# Nanobody substitutions against an SCP2 domain-containing protein

A methionine on a helix sits at the center of this site, flanked by a phenylalanine and an arginine. The target is an SCP2 domain-containing protein from Actinomycetota, possibly one domain of it, and the binder is a 114-residue nanobody.

Target sequence: MNDTRTIQFRVVMAKNDERVDGPDDADTVATIAKADAAMDPTVAFMRGKLKITGPTGPLFDALSSGRAAEVIARLLAG

Starting nanobody: QVQLVESGGGLVQAGGSLRLSCAASGSISSSDGAGWYRQAPGKQRELVAAITSLGGLNYADSVKGRFTLSRDNAKNTVYLQMNSLKPEDTAVYYCNVVSYYDYWGQGTQVTVSS

The two are predicted to dock like this:
Amino acid sequence: MNDTRTIQFRVVMAKNDERVDGPDDADTVATIAKADAAMDPTVAFMRGKLKITGPTGPLFDALSSGRAAEVIARLLAG
Amino acid sequence: QVQLVESGGGLVQAGGSLRLSCAASGSISSSDGAGWYRQAPGKQRELVAAITSLGGLNYADSVKGRFTLSRDNAKNTVYLQMNSLKPEDTAVYYCNVVSYYDYWGQGTQVTVSS
Repeated sequence: MNDTRTIQFRVVMAKNDERVDGPDDADTVATIAKADAAMDPTVAFMRGKLKITGPTGPLFDALSSGRAAEVIARLLAG
Repeated sequence: QVQLVESGGGLVQAGGSLRLSCAASGSISSSDGAGWYRQAPGKQRELVAAITSLGGLNYADSVKGRFTLSRDNAKNTVYLQMNSLKPEDTAVYYCNVVSYYDYWGQGTQVTVSS
């Protein structure tokens, strides 16, 4: 599978306080509030808590590989 | 308590179509998330199509333009219309409904021969 598209994750810790992983020019940006960030990311997505802009594919790949959970957990921890 | 039953799977030639159905035994809310996953032997289960509680339709790149998720709230049923099927779509397809609880169907086999 040749997917060159990129994804950035954001965990919103507080107003004007976001922790970010990934390039600022990413094709897909996935954003979740601190309060929801301990939830399984796929469940969070289905409940409308993990919100995206851009194409869905990079998020779905990150969900299925476990990378989304790993990145969000790292951002939450600091 | 909700039970989910998938149907509509089977064997189809490449280029063909199938329609999967996921009937819920209890009422499901329009605000519940619903989606379809698939898992091929030896591979990770992957999310294929989802409608989130916000109402947005989302698809994996590999199926975008070929698969359509829809729901009929009156029948408590979620559908996956699969067109232009390819051998790489061969998998067990699972229905998932996310409400207070996370519900899964038993799976239905889809086999696409070349």

All structures and binding effects here are computed, not measured. Numbering runs sequentially along each chain, without an antibody scheme. Each round makes substitutions in the template, the best binder so far, and is judged against it.

## Round 1: G to R at position 33

Binder G33, in CDR1, only grazes target M46. With R here, the complex is predicted to form less readily. No reliable pose emerges, perhaps because the long, charged side chain lacks room beside the methionine.

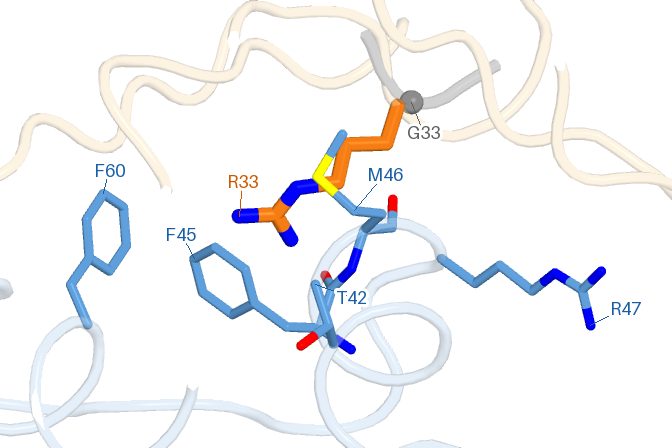
G (gray) to R (orange) at position 33, overlaid on the template's pose, with target T42, F45, M46, R47 and F60 in blue. Dashes in these pictures mark polar contacts in a single prediction; the text counts only contacts that most of the models share.

## Round 2: A to K at position 34, L to F at position 54

Binder A34 in CDR1 brushes target M46, and L54 in CDR2 rests on target G48. The pair's predicted binding is weaker than the template's. The pose is uncertain, and the added bulk of either substitution could be responsible.

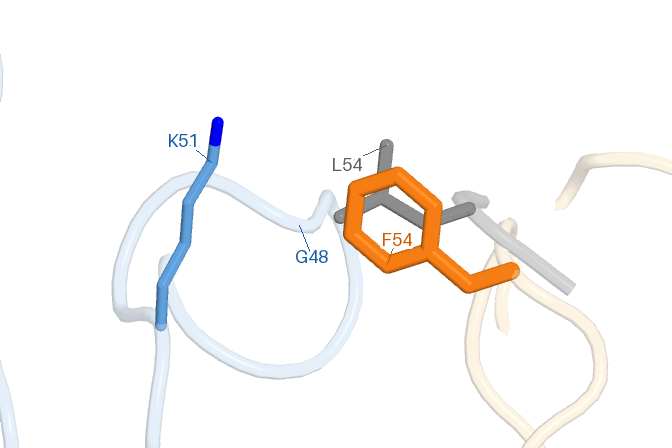
L to F at position 54, with target G48 and K51.

## Round 3: S to E at position 53

Binder S53, in CDR2, shares a backbone hydrogen bond with target M46, lies against target R47 and bonds to its backbone. With E, the modelled binder appears to bind more tightly, and it becomes the template.

E53 loses the bond to the R47 backbone but keeps the other contacts. Its negative charge may suit the arginine, although no salt bridge appears.

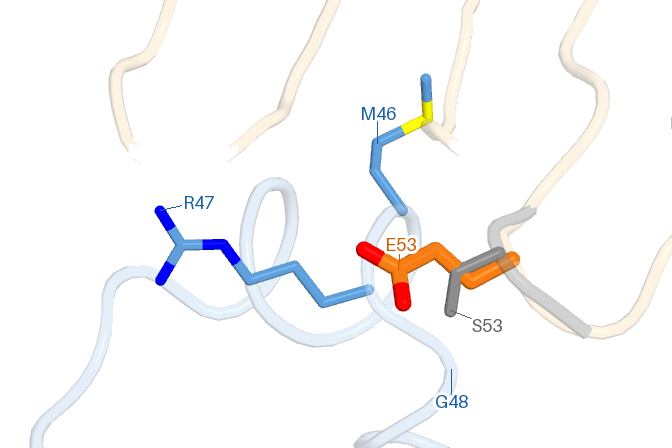
S to E at position 53, with target M46, R47 and G48.

## Round 4: T to N at position 52

Binder T52, in CDR2, sits against target F45 and M46. Predicted affinity worsens with N, so T stays. N52 keeps M46 and hydrogen-bonds to the F45 backbone, but neither it nor binder L47 now packs against F45. The bond probably fails to repay the lost nonpolar contact.

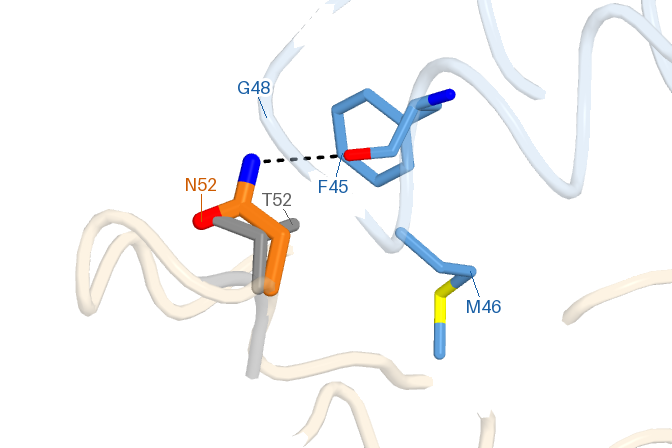
T to N at position 52, with target F45, M46 and G48.

## Round 5: G to V at position 35, T to I at position 52

Binder G35, in CDR1, scarcely reaches target M46, while T52 covers target F45 and M46. With both substitutions, the complex is expected to form about as readily, and the template stands.

V35 meets M46, and I52 keeps the threonine's contacts. Elsewhere, gains and losses seem to cancel. Binder L47 trades target F45 for L63 and S64, binder Y101 replaces Y37 on target T42, and binder A50 leaves M46.

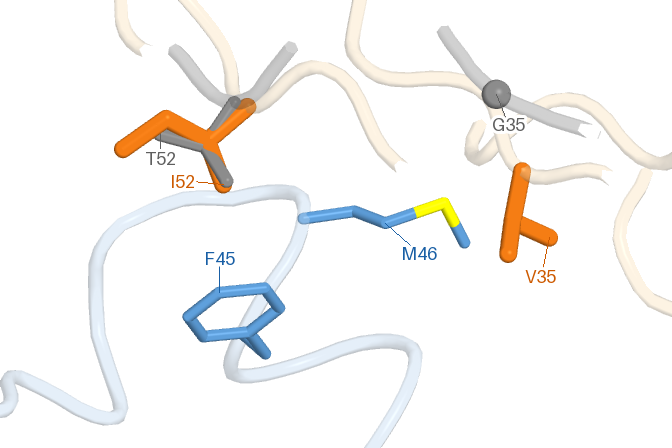
G to V at position 35 and T to I at position 52, with target F45 and M46.

## Round 6: D to N at position 102

Binder D102, in CDR3, skims target V43. Predicted binding with N is essentially unchanged, and the template keeps D. N102 is just as peripheral, which may be why removing the charge matters little here.

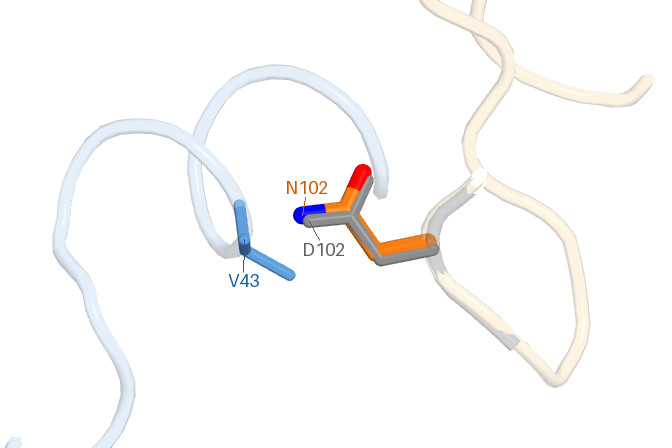
D to N at position 102, with target V43.

## Round 7: N to F at position 58

Binder N58, in CDR2, lies against target F45, T56 and F60. With F, the binder is predicted to hold the target more tightly, and the substitution carries forward.

The ring keeps those contacts and adds target I52, although binder Y59 loses a backbone hydrogen bond to T56. An aromatic side chain plausibly suits this largely nonpolar patch better than an amide does.

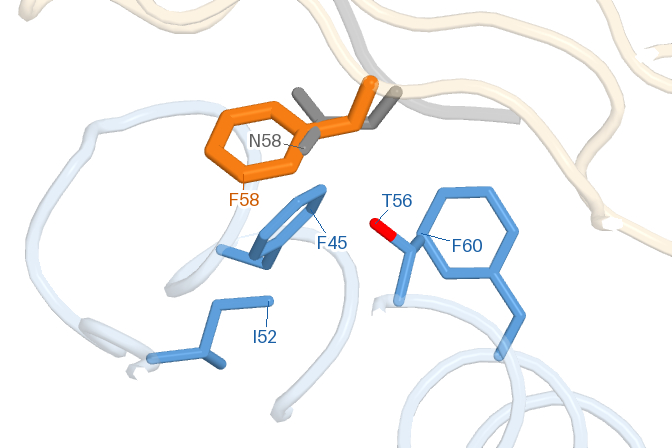
N to F at position 58, with target F45, I52, T56 and F60.

## Round 8: G to A at position 33

Binder G33 still makes only glancing contact with target M46. Computed affinity worsens sharply with A, so G stays. There is no dependable pose to explain why one methyl group costs so much in this template.

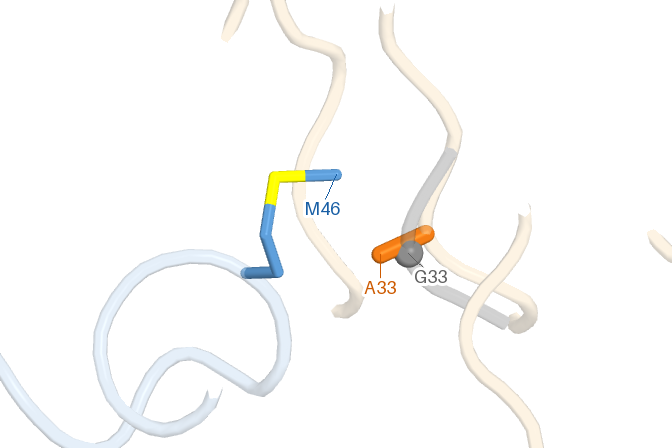
G to A at position 33, with target M46.

## Round 9: A to N at position 50

Binder A50, in CDR2, nestles against target M46. With N, the complex is predicted to form far less readily. The variant cannot be placed reliably. A larger, polar group probably fits poorly against the methionine.

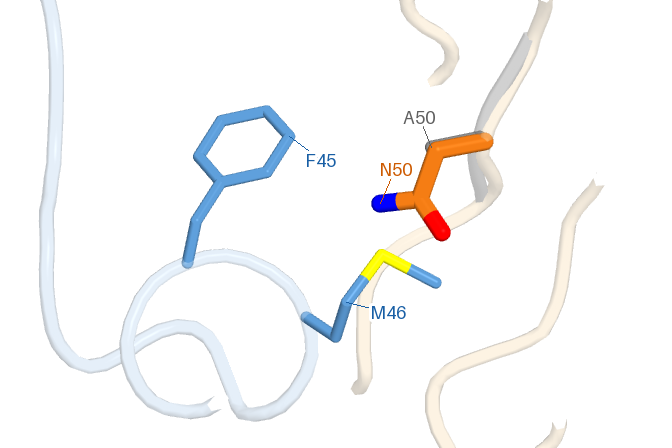
A to N at position 50, overlaid on the template's pose, with target F45 and M46.

## Round 10: E to R at position 53

Binder E53 bonds to the backbone of target M46 and leans on target R47. With R, predicted binding is much weaker than the template's. No clear pose results, but repulsion between the arginines would fit the earlier gain from E.

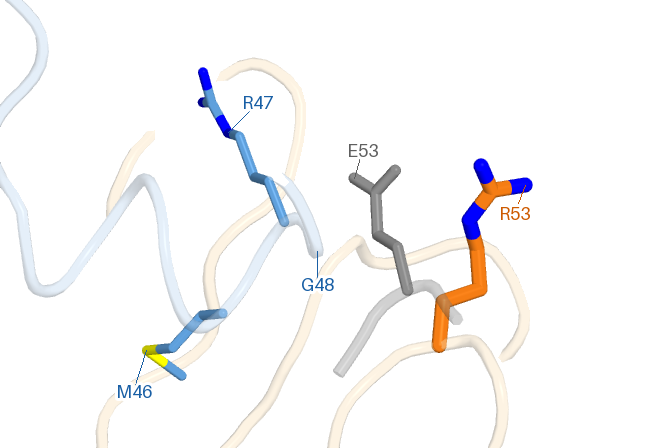
E to R at position 53, with target M46, R47 and G48.

## Round 11: G to F at position 33

Binder G33 lies just within reach of target M46. With F, the modelled binder appears to bind far less tightly. Its placement is unresolved, and the ring may crowd the target helix.

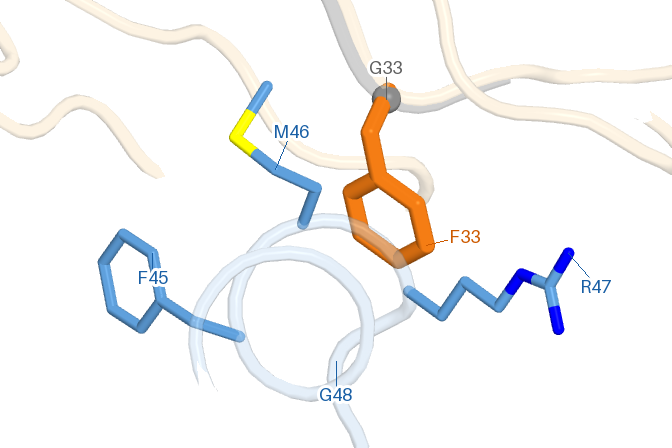
G to F at position 33, overlaid on the template's pose, with target F45, M46, R47 and G48.

## Round 12: T to N at position 52, D to N at position 102

Binder T52 contacts target F45 and M46, and D102 grazes target V43. Predicted affinity is roughly maintained, and neither substitution is kept.

N52 now rests on target M46 and G48, while N102 remains marginal. The penalty of round 4 is absent, which could reflect either N102 or the F58 now in the binder.

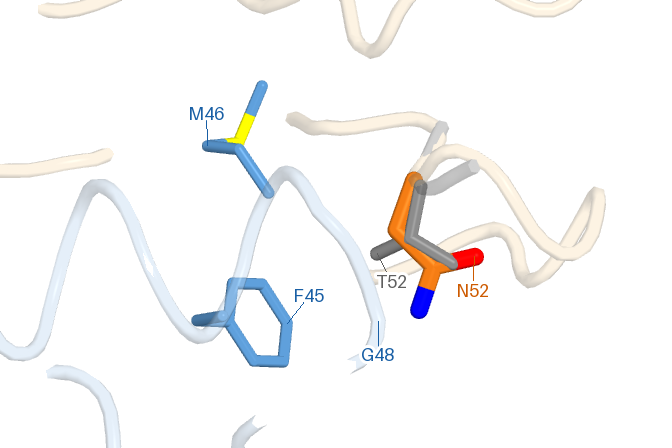
T to N at position 52, with target F45, M46 and G48.

## Round 13: T to S at position 52, F to Q at position 58

Binder T52 covers target F45 and M46, and F58 spans target F45, I52, T56 and F60. With both replaced, the complex is expected to form much less readily. No trustworthy pose remains. Both substitutions remove nonpolar surface, a likely cause, but their shares cannot be separated.

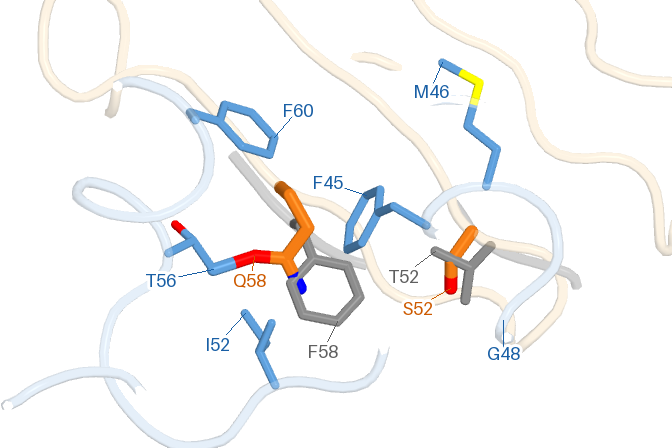
T to S at position 52 and F to Q at position 58, with target F45, M46, I52, T56 and F60.

## Round 14: N to S at position 96

Binder N96, in CDR3, has slight contact with target M46. Predicted binding weakens with S, so N stays. S96 touches M46 just as lightly, so the contacts do not explain the loss.

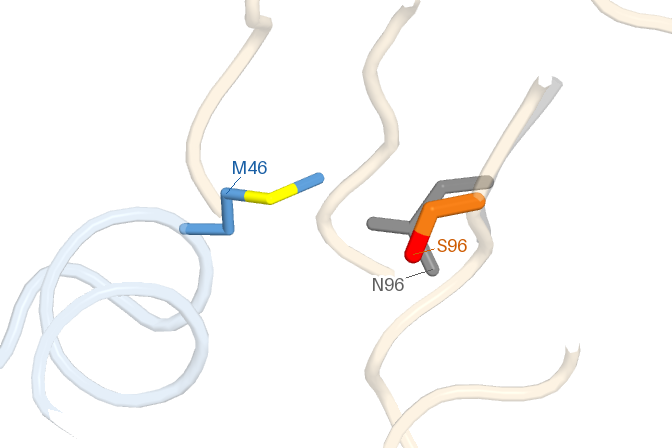
N to S at position 96, with target M46.

## Round 15: F to I at position 58

Binder F58 lies across target F45, I52, T56 and F60. With I, the binder is predicted to bind far less tightly. It has no settled pose, suggesting that the patch needs a ring's reach or flat shape as well as hydrophobicity.

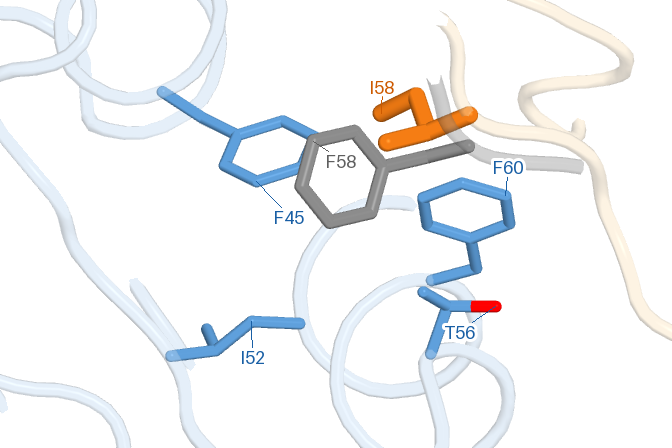
F to I at position 58, with target F45, I52, T56 and F60.

## Round 16: G to A at position 33, D to N at position 102

Binder G33 and D102 only brush target M46 and V43, respectively. Predicted affinity improves greatly, and both substitutions enter the template.

A33 now packs against M46, while N102 stays peripheral. Binder Y59 regains its backbone bond to target T56, binder D61 hydrogen-bonds to T56 and the target G57 backbone, and binder F58 leaves target F60.

Alone, A33 is strongly unfavorable in the same template, and N102 is neutral in an earlier one, so the gain appears to need both. The binder may seat itself differently, but the contacts do not show how N102 helps.

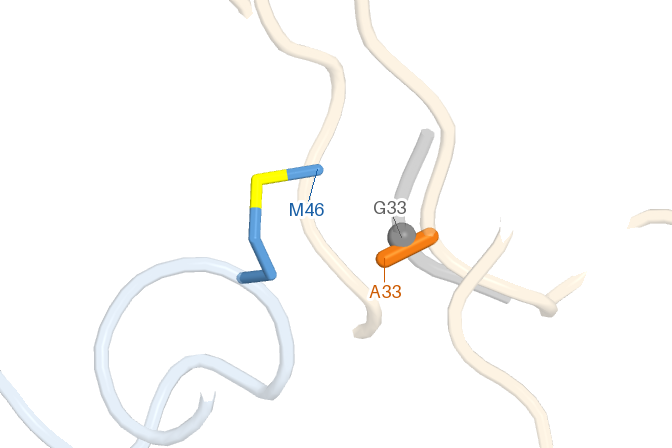
G to A at position 33, with target M46.

## Round 17: N to H at position 102

Binder N102 sits at the edge of target V43. With H, the complex is predicted to form far less readily. H102 is equally peripheral, but binder D61 loses its hydrogen bond to target T56, hinting that this position acts indirectly.

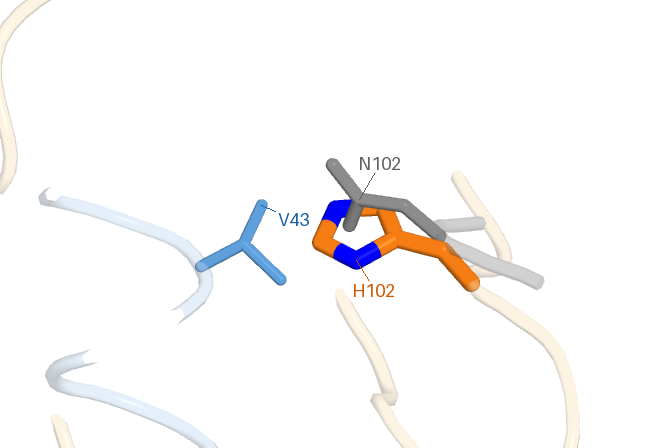
N to H at position 102, with target V43.

## Round 18: F to Y at position 58

Binder F58 now contacts target F45, I52 and T56. Computed binding with Y is about level with the template's, and F stays. Y58 meets the same residues, so the ring seems to matter and the hydroxyl to add little.

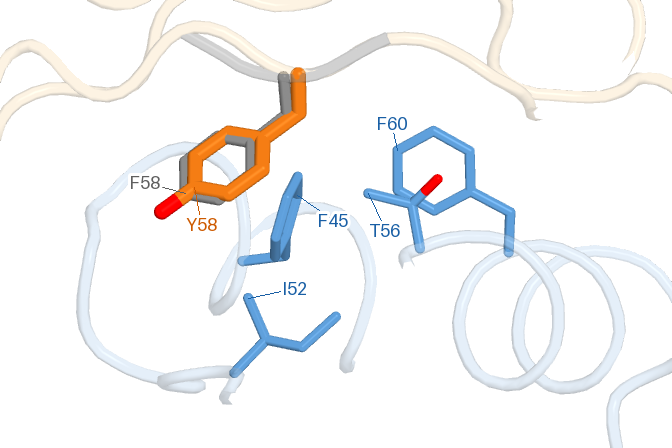
F to Y at position 58, with target F45, I52, T56 and F60.

## Round 19: Y to L at position 59, S to R at position 99

Binder Y59 in CDR2 and S99 in CDR3 make backbone hydrogen bonds to target T56 and R47, respectively. With both substitutions, the modelled binder appears to bind much less tightly, and the template stands.

Both bonds vanish, as do those from binder Q44 to target S64 and binder Y100 to R47. L59 only grazes target T56 and F60, and R99 hardly meets R47. Charge repulsion may contribute, but neither substitution is tested alone.

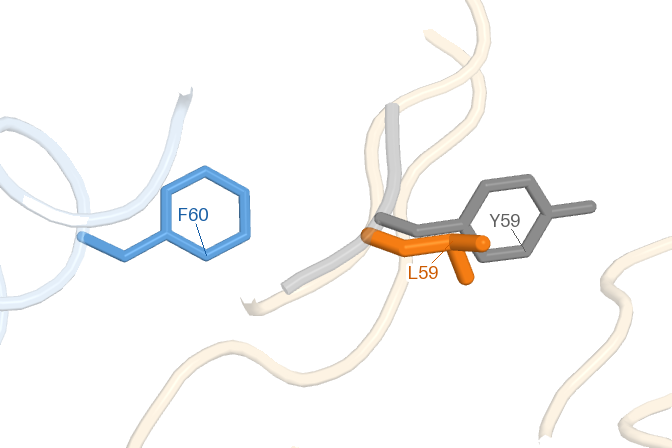
Y to L at position 59, with target F60.

## The resulting design

The best design comes from round 16 and is predicted to bind far better than the start. It carries G to A at position 33, S to E at position 53, N to F at position 58 and D to N at position 102.

Final nanobody: QVQLVESGGGLVQAGGSLRLSCAASGSISSSDAAGWYRQAPGKQRELVAAITELGGLFYADSVKGRFTLSRDNAKNTVYLQMNSLKPEDTAVYYCNVVSYYNYWGQGTQVTVSS

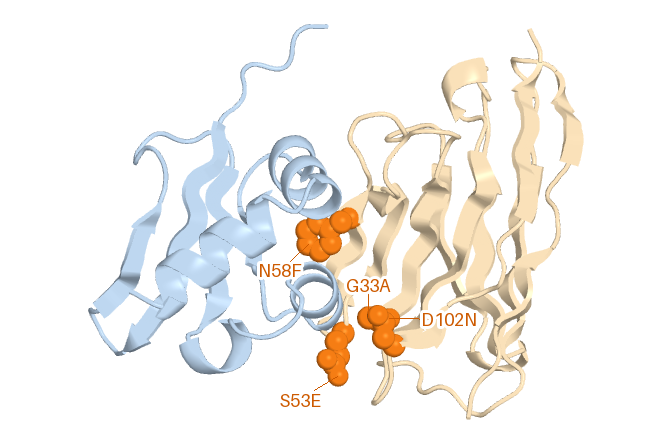
The final complex, with the target pale blue, the binder pale orange and side chains that differ from the start as orange spheres.

## What this target wants

The predictions favor compact side chains around target M46, supplied by binder A33, A50, T52 and V98, with A33 favored only alongside N102. They prefer an aromatic ring, F or Y, at binder position 58 against target F45, I52 and T56, and an acidic residue at position 53 beside target R47.

The favored model also retains backbone hydrogen bonds from binder E53, Y59, S99 and Y100. Its framework adds packing through Y37, L47 and A60, hydrogen bonds through Q44 and D61, and a salt bridge from D61 to target R5.

The predictions disfavor bulky residues at binder position 33, N at 50, positive charge at 53, I in place of the ring at 58, S at 96 and H at 102. Even lightly touching positions can shift predicted binding greatly, so they are worth judging in combination.